# Mutations in a minibinder against FlgA

The target is the flagellar basal body P-ring formation chaperone FlgA from Methylovirgula.

Target sequence: MSFESQRASARRKNRRRLAAPVLFMALVAAPAYAGNVLPVPSVTIYPGDVIKPNWIVEHDFGSGGPMRGAAIDTPTALIGKVARHTLLPGLPISANAVGEPRLIVDGQKVRVIFEQDGLIIETYAAALQAGGAGDVISIRNLDSGVTISGTVQSDGTVRVGG

Starting binder: EYDGIRVYPKDPKLTLEKIALIIKKFFQLFMGGEGDDDDDKKFKVEFIDEDGKKNKVAELTLNKDGDASIDDDDFELFNQ

Backbone model:
Amino acid sequence: MSFESQRASARRKNRRRLAAPVLFMALVAAPAYAGNVLPVPSVTIYPGDVIKPNWIVEHDFGSGGPMRGAAIDTPTALIGKVARHTLLPGLPISANAVGEPRLIVDGQKVRVIFEQDGLIIETYAAALQAGGAGDVISIRNLDSGVTISGTVQSDGTVRVGG
Amino acid sequence: EYDGIRVYPKDPKLTLEKIALIIKKFFQLFMGGEGDDDDDKKFKVEFIDEDGKKNKVAELTLNKDGDASIDDDDFELFNQ
């Protein structure tokens, strides 16, 4: 039923407040990202599309995602890039599936760079394909009609040979 | 004014002979093989140094065997 039995022998002083600084070393350790959170398309993205921020969502794959490094793991590495082929919703995006925004349109006169052994040769050609940085496109020499392949550079030039 | 070929020798150790050889490889790649059968082909090539000055214009000769040569005596210095 009731009891009470209070032990009133607590004549101790309250000098136990000196334990107040106990929490200093519990600083916020940022959680280590061990996760498989990867950016994926929220919609189908077609070849040539410039990837918009609202087309990318982060998805937690848990233990079932691709190996680390097999897919792009940061949304900023995708946003503003151009899809090189169709990107399906929900699937991780590999680095080779995207390129720089289109710097060159089909038919554009482009500056061609050939470099070998410390010599740079610069000339002009017509692009036969659109492309962004890192894309391999066909270009045609307007004077000879010769068509060759070159890689689009971030400054809008096309590197050939070498 | 050139709308053709500009050449930038970035390595100061490049000899004129090596430059001609590299230009020959570029022409074989980019100009094709046609027209090497009959006569030497001559092209004006603008050499631009690393500072961006247009110091020299030379005439490149591509002979019928595909060998390239540059006539250094045709260089034109822009007066300063």
């Amino acid at each position: 039923m009731s009891f009470e039995s209070q032990r009133a022998s607590a004549r101790r002083k309250n000098r136990r407040r000196l334990a107040a600084p106990v929490l200093f070393m519990a600083l916020v350790a940022a959680p280590a990202y061990a996760g498989n959170v990867l950016p994926v398309p929220s919609v189908t993205i077609y070849p040539g599309d410039v990837i918009k921020p609202n087309w990318i969502v982060e998805h937690d794959f848990g233990s079932g995602g691709p190996m680390r490094g097999a897919a792009i793991d940061t949304p900023t590495a995708l946003i503003g890039k151009v899809a090189r082929h169709t990107l399906l919703p929900g699937l991780p995006i590999s680095a080779n599936a995207v390129g720089e925004p289109r710097l060159i349109v089909d038919g554009q006169k482009v500056r061609v760079i050939f470099e070998q052994d410390g010599l740079i040769i610069e000339t002009y050609a017509a692009a036969l394909q659109a492309g962004g940085a890192g894309d391999v496109i066909s270009i045609r020499n307007l004077d000879s009609g010769v068509t060759i392949s070159g890689t689009v550079q971030s400054d809008g030039t096309v590197r050939v040979g070498g | 004014e050139y709308d053709g070929i500009r050449v930038y020798p970035k390595d100061p150790k490049l000899t004129l002979e090596k430059i001609a050889l590299i230009i020959k490889k570029f022409f074989q790649l980019f100009m094709g093989g046609e027209g090497d059968d009959d006569d030497d082909k001559k092209f004006k090539v603008e050499f631009i140094d690393e500072d961006g000055k247009k110091n020299k214009v030379a005439e490149l000769t591509l002979n019928k065997d595909g060998d390239a040569s540059i006539d250094d005596d045709d260089f034109e210095l822009f007066n300063q």

All structures and binding changes described here are computed predictions, not measurements.

## Design 1: R6→G, F30→W, E34→R

Once R6→G, F30→W and E34→R are in the binder, predicted affinity is about unchanged. Position 6, in the first strand, hydrogen-bonds to target E122 backbone to backbone, which glycine can also do. In the first helix, W30 keeps phenylalanine's contacts with target V112, T123, A125, N141 and I148 and adds Y124, but loses a backbone hydrogen bond to S144. The larger ring appears to fit without advantage. Loop position 34 stays free of the target, and the starting binder remains the reference.

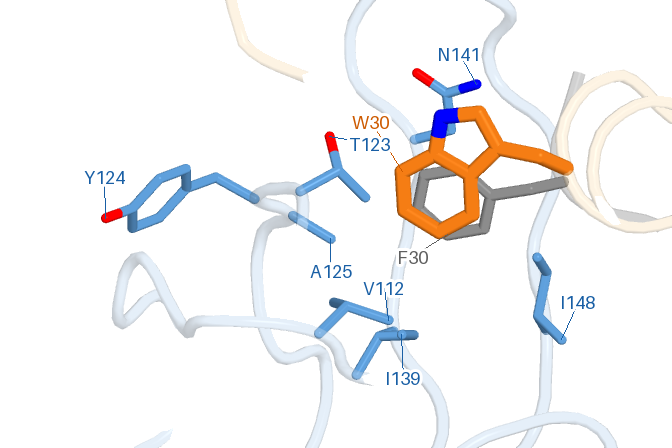
F30→W near target V112, T123, A125 and I148, with the old side chain gray, the new one orange and target residues blue. The close-ups each come from a single predicted structure, whose polar contacts are dashed; some don't hold up in repeat predictions, and the text doesn't count them.

## Design 2: R6→K, I23→L, F27→I

The binder bearing R6→K, I23→L and F27→I is predicted to outperform the reference. In the helix, I23 only grazes target L119 and I121, whereas L23 settles against I121. Leucine branches farther from the backbone, which may improve its reach. K6 preserves the backbone bond to target E122, and position 27 makes no lasting contact with either residue. The three mutations share the credit and enter the reference together.

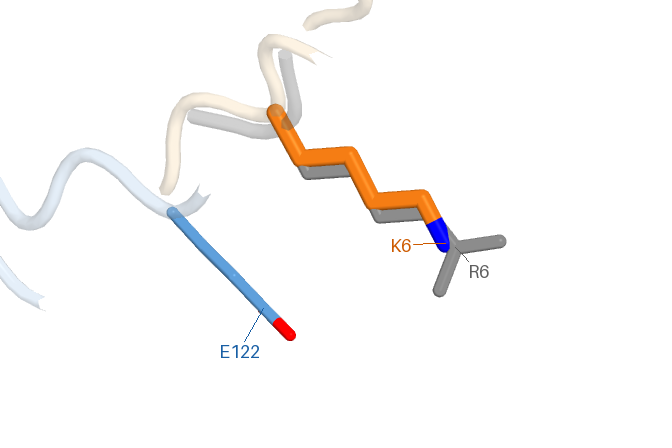
R6→K beside target E122.

## Design 3: I5→V, K6→G, F26→L, M31→F

The modeled complex suggests that I5→V, K6→G, F26→L and M31→F greatly loosen binding. The binder's F26 spans target F114, I121 and T123; the smaller leucine reaches only F114 and I121. F31 now meets T123, evidently without compensating. Position 5 remains marginal, and G6, tolerated in design 1, keeps its backbone bond. Loss of the aromatic ring at 26 is a plausible but unisolated cause. The reference stands.

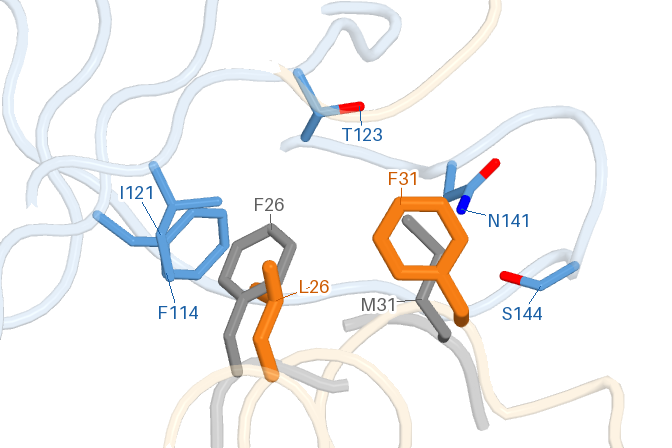
F26→L and M31→F with target F114, I121, T123, N141 and S144.

## Design 4: L29→M, F30→I

If L29→M and F30→I are applied, predicted binding goes up. The longer, flexible M29 retains leucine's contacts with target F114 and I148 and extends to V160. I30 gives up the ring's packing but keeps backbone hydrogen bonds to target N141 and S144. Elsewhere, binder D3 forms a salt bridge with target K109. These gains may outweigh the lost packing, and the design becomes the reference.

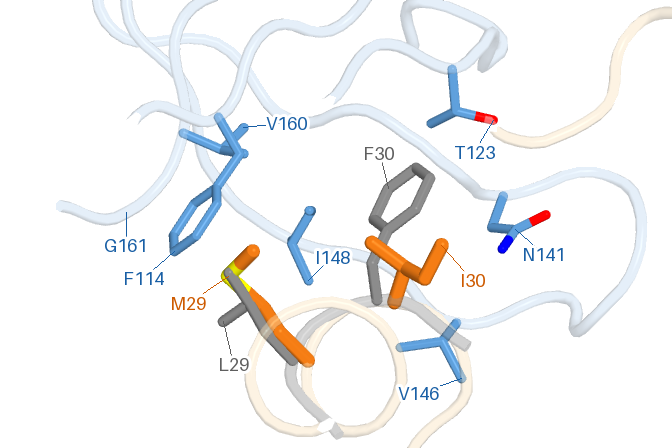
L29→M and F30→I with target F114, T123, N141, I148 and V160.

## Design 5: Y2→F, P9→I, I30→F

With Y2→F, P9→I and I30→F in the sequence, affinity is expected to be lower. F30 restores packing against target V112, T123, A125, N141 and I148. I9 meets target L119 as proline does, and position 2 has no stable contact before or after. The salt bridge from binder D3 to target K109 disappears, but the contacts do not clearly explain the decline. None of the mutations is kept.

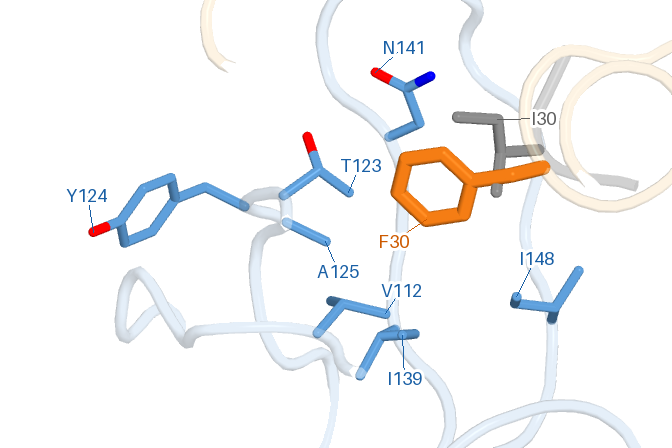
I30→F among target V112, T123, A125, N141 and I148.

## Design 6: K10→L, K18→E

The binder carrying K10→L and K18→E performs much like the reference in the prediction. Loop residue L10 keeps lysine's backbone bond to target G118 and its contact with I120, so a charge seems unnecessary there. Reversing the charge at helix position 18 removes a salt bridge to target D117. Either that bridge contributes little or the leucine offsets its loss. The reference is unchanged.

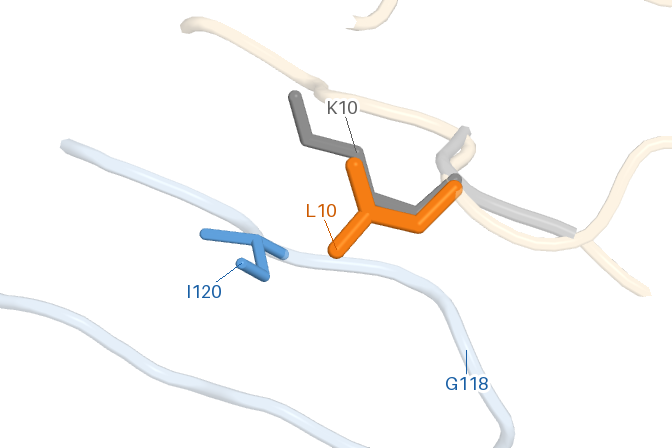
K10→L beside target G118 and I120.

## Design 7: I19→V, I30→F, G32→V, G33→P

The model suggests that I19→V, I30→F, G32→V and G33→P tighten binding. F30 adds to the existing backbone bonds a broad contact with target T123, A125, I139, R140, N141, V146 and I148. In the following loop, P33 rests against target S144 and V32 brushes S144 and V146. V19 still meets target L119.

Replacing two glycines may stiffen the loop and help seat the ring, which could explain the contrast with design 5. All four mutations are carried forward, although binder D3 loses target K109 and binder M29 loses target V160.

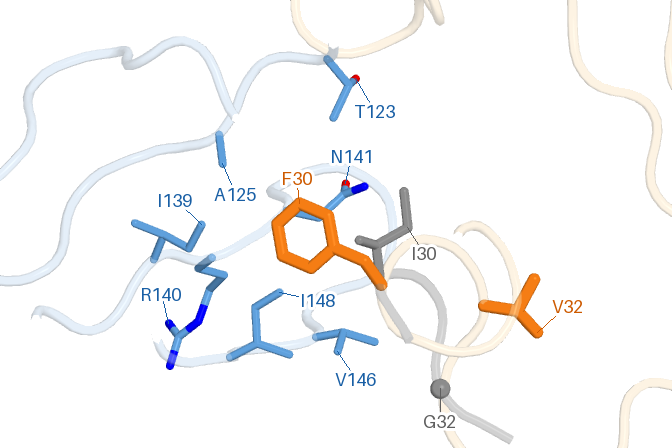
I30→F and G32→V with target T123, I139, N141, V146 and I148.

## Design 8: G4→L, V7→Y, F30→N

If G4→L, V7→Y and F30→N are introduced, computed binding goes down. The small, polar N30 only skims the patch that phenylalanine covers, and Y7 largely loses valine's contact with target L119. The binder's strand also slips by two residues: target E122 pairs with L4 instead of K6, and target I120 with K6 instead of Y8. Both the slip and the vacated patch probably contribute, and the reference stands.

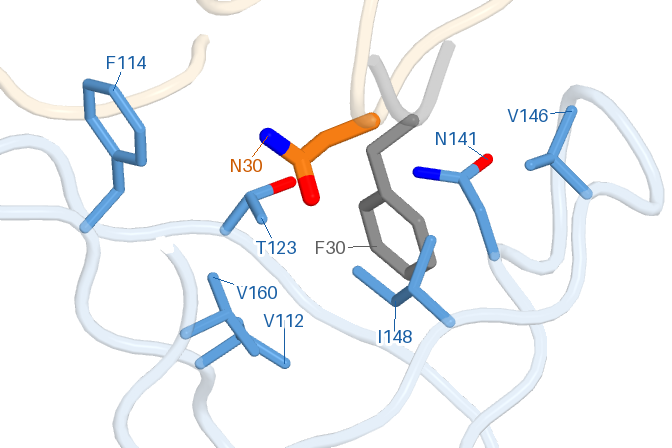
F30→N near target V112, T123, N141, V146 and I148.

## Design 9: K6→I, D11→E

Once K6→I and D11→E are present, predicted affinity is lower. I6 maintains the backbone bond to target E122. Loop residue E11 still touches target G118 but lacks the backbone hydrogen bond that D11 makes to it. The extra methylene may alter the loop's shape, though an effect of I6 cannot be excluded. Neither mutation is retained.

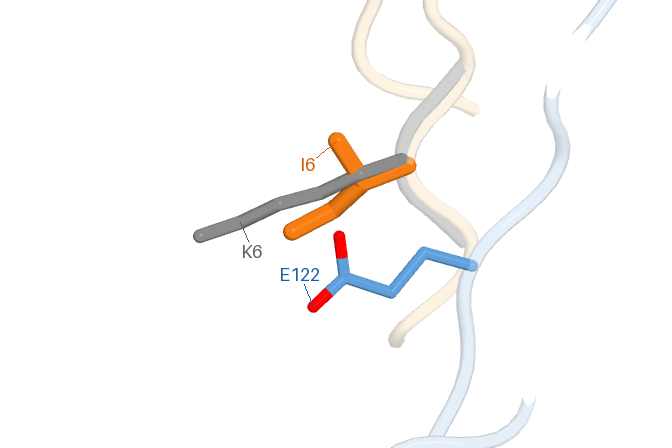
K6→I beside target E122.

## Design 10: E1→R, K18→R, F30→N

The binder bearing E1→R, K18→R and F30→N is predicted to underperform the reference. N30 loses the ring's packing and the backbone bond to target N141, keeping only the bond to S144. R18 preserves the salt bridge to target D117, while R1 loses glutamate's faint contact with target K109. As in design 8, asparagine seems poorly suited to a largely nonpolar patch. The reference stays.

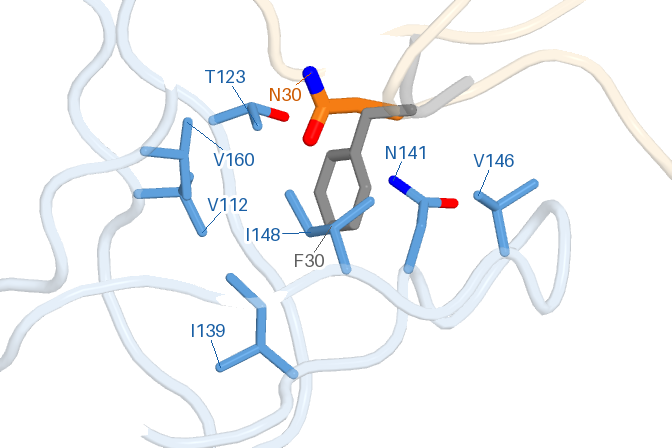
F30→N near target T123, I139, N141, V146 and I148.

## Design 11: I22→N, K25→P, F26→L

The modeled complex indicates that I22→N, K25→P and F26→L loosen binding sharply. All three lie on the helix face that meets the target. N22 keeps target L119 but loses Q116, P25 gives up lysine's contact with F114 and hydrogen bond to Q116, and L26 again falls short of T123. Proline lacks an amide hydrogen and may distort the helix, consistent with binder K18 also releasing target D117. The mutations are discarded.

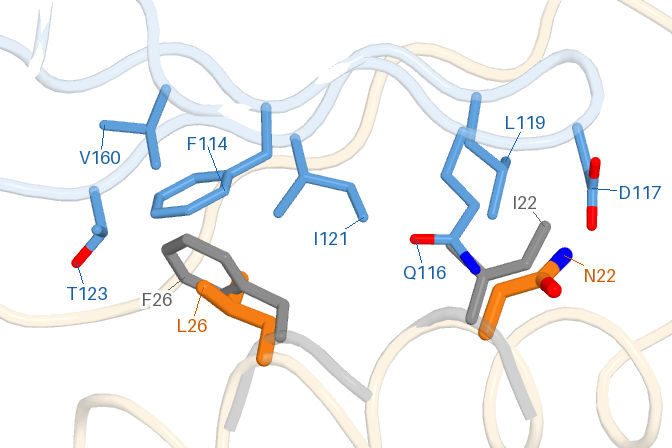
I22→N and F26→L with target F114, Q116, L119, I121 and T123.

## Design 12: V7→W, Y8→D, F26→V

If V7→W, Y8→D and F26→V are applied, predicted binding falls steeply. Y8 pairs with the backbone of target I120, lies across I120 and E122, and hydrogen-bonds to E122. D8 does none of this, and its charge may be repelled by E122. Although W7 still meets target L119, binder K6 and K10 lose their backbone bonds, and V26 misses target T123. Both strand and helix appear compromised, and the reference stands.

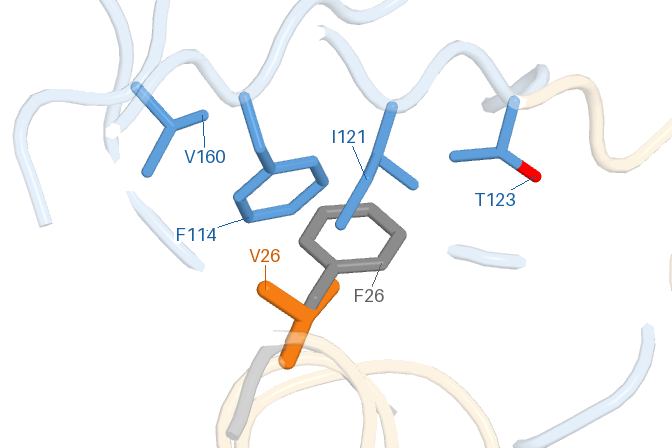
F26→V with target F114, I121 and T123.

## Design 13: P9→I, K10→L, A68→L

With P9→I, K10→L and A68→L in place, affinity is expected to be higher. I9 packs against target L119, which proline only grazes in the reference, and β-branched residues generally suit strands. L10 keeps the backbone bond to target G118 and the contact with I120, and now also rests on G118. Position 68 remains off the interface. P9→I and K10→L appear in designs 5 and 6 without an overall gain, so the benefit may depend on context or on L68. This design becomes the reference.

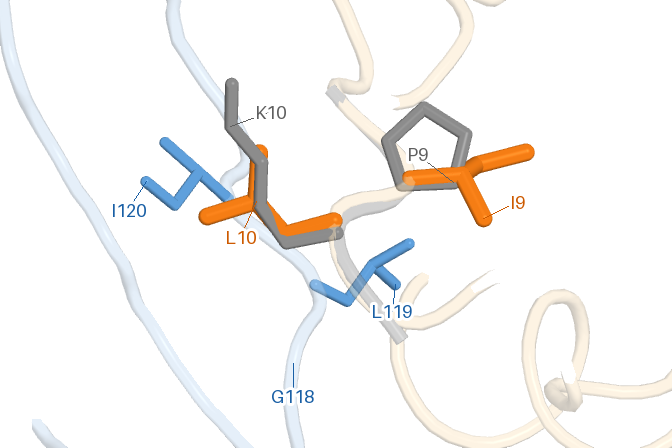
P9→I and K10→L with target G118, L119 and I120.

## Design 14: L10→N, L23→K, F30→L

The binder carrying L10→N, L23→K and F30→L is predicted to fall far below the reference. The model cannot place it reliably, so its new contacts are unknown. The replaced residues contact target G118 and I120 (L10), I121 (L23) and the patch around I148 (F30). Burying a lysine charge against I121 could be especially costly, but the mutations cannot be separated. None is kept.

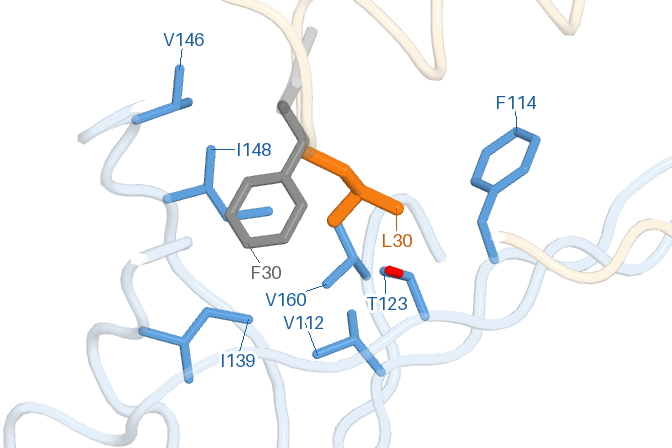
F30→L near target V112, T123, I139, V146 and I148.

## Design 15: K18→R, I22→H, L23→M, P33→K

The model suggests that K18→R, I22→H, L23→M and P33→K weaken binding. R18 keeps the salt bridge to target D117, and M23 still meets target I121. H22 retains target Q116 and L119 and adds a hydrogen bond to D117, while K33 shifts from target S144 to V146. Binder K25 loses its hydrogen bond to target Q116. With so much preserved, the contacts explain the decline poorly. The reference stays.

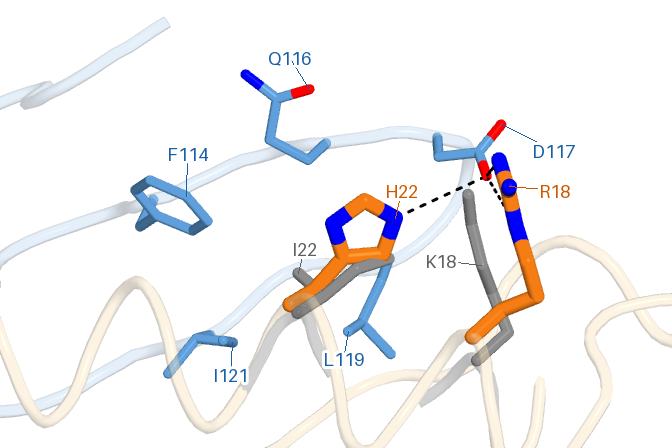
I22→H and K18→R with target Q116, D117 and L119.

## The resulting binder

Design 13 is the best overall, with a confidently modeled interface and predicted binding far better than at the start. It accumulates R6→K, P9→I, K10→L, I19→V, I23→L, F27→I, L29→M, G32→V, G33→P and A68→L.

Final binder: EYDGIKVYILDPKLTLEKVALILKKFIQMFMVPEGDDDDDKKFKVEFIDEDGKKNKVAELTLNKDGDLSIDDDDFELFNQ

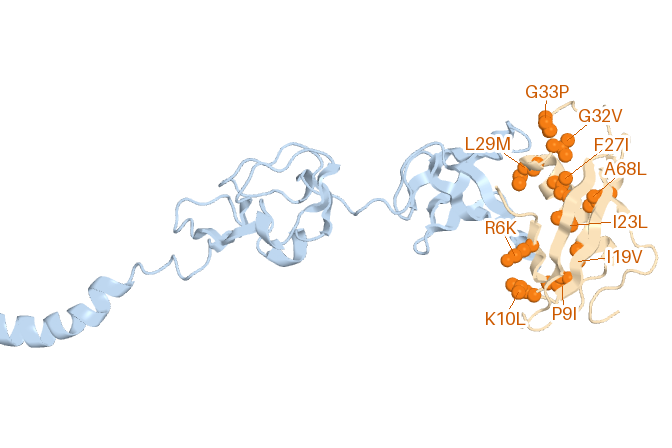
The final complex, with the target pale blue, the binder pale orange and side chains that differ from the start as orange spheres.

## What FlgA asks of a binder

The predictions favor a binder strand and loop paired with target G118, I120 and E122 through the backbones of positions 6, 8, 10 and 11. The preferred arrangement has tyrosine at 8, aspartate at 11 and aliphatic residues at 7, 9 and 10.

In the helix, they favor aliphatic side chains at 19, 22 and 23 against target L119 and I121, lysine at 25 beside Q116, and phenylalanine at 26 and methionine at 29 against F114. Position 30 suits a hydrophobic residue, with phenylalanine favored when V32 and P33 follow. The salt bridge from position 18 appears dispensable.

Because mutations arrive in groups, the warnings are inferences. The predictions disfavor a smaller side chain at 26, polar replacements at 22, 23 or 30, proline at 25, an acid at 8, and changes that disturb the strand pairing.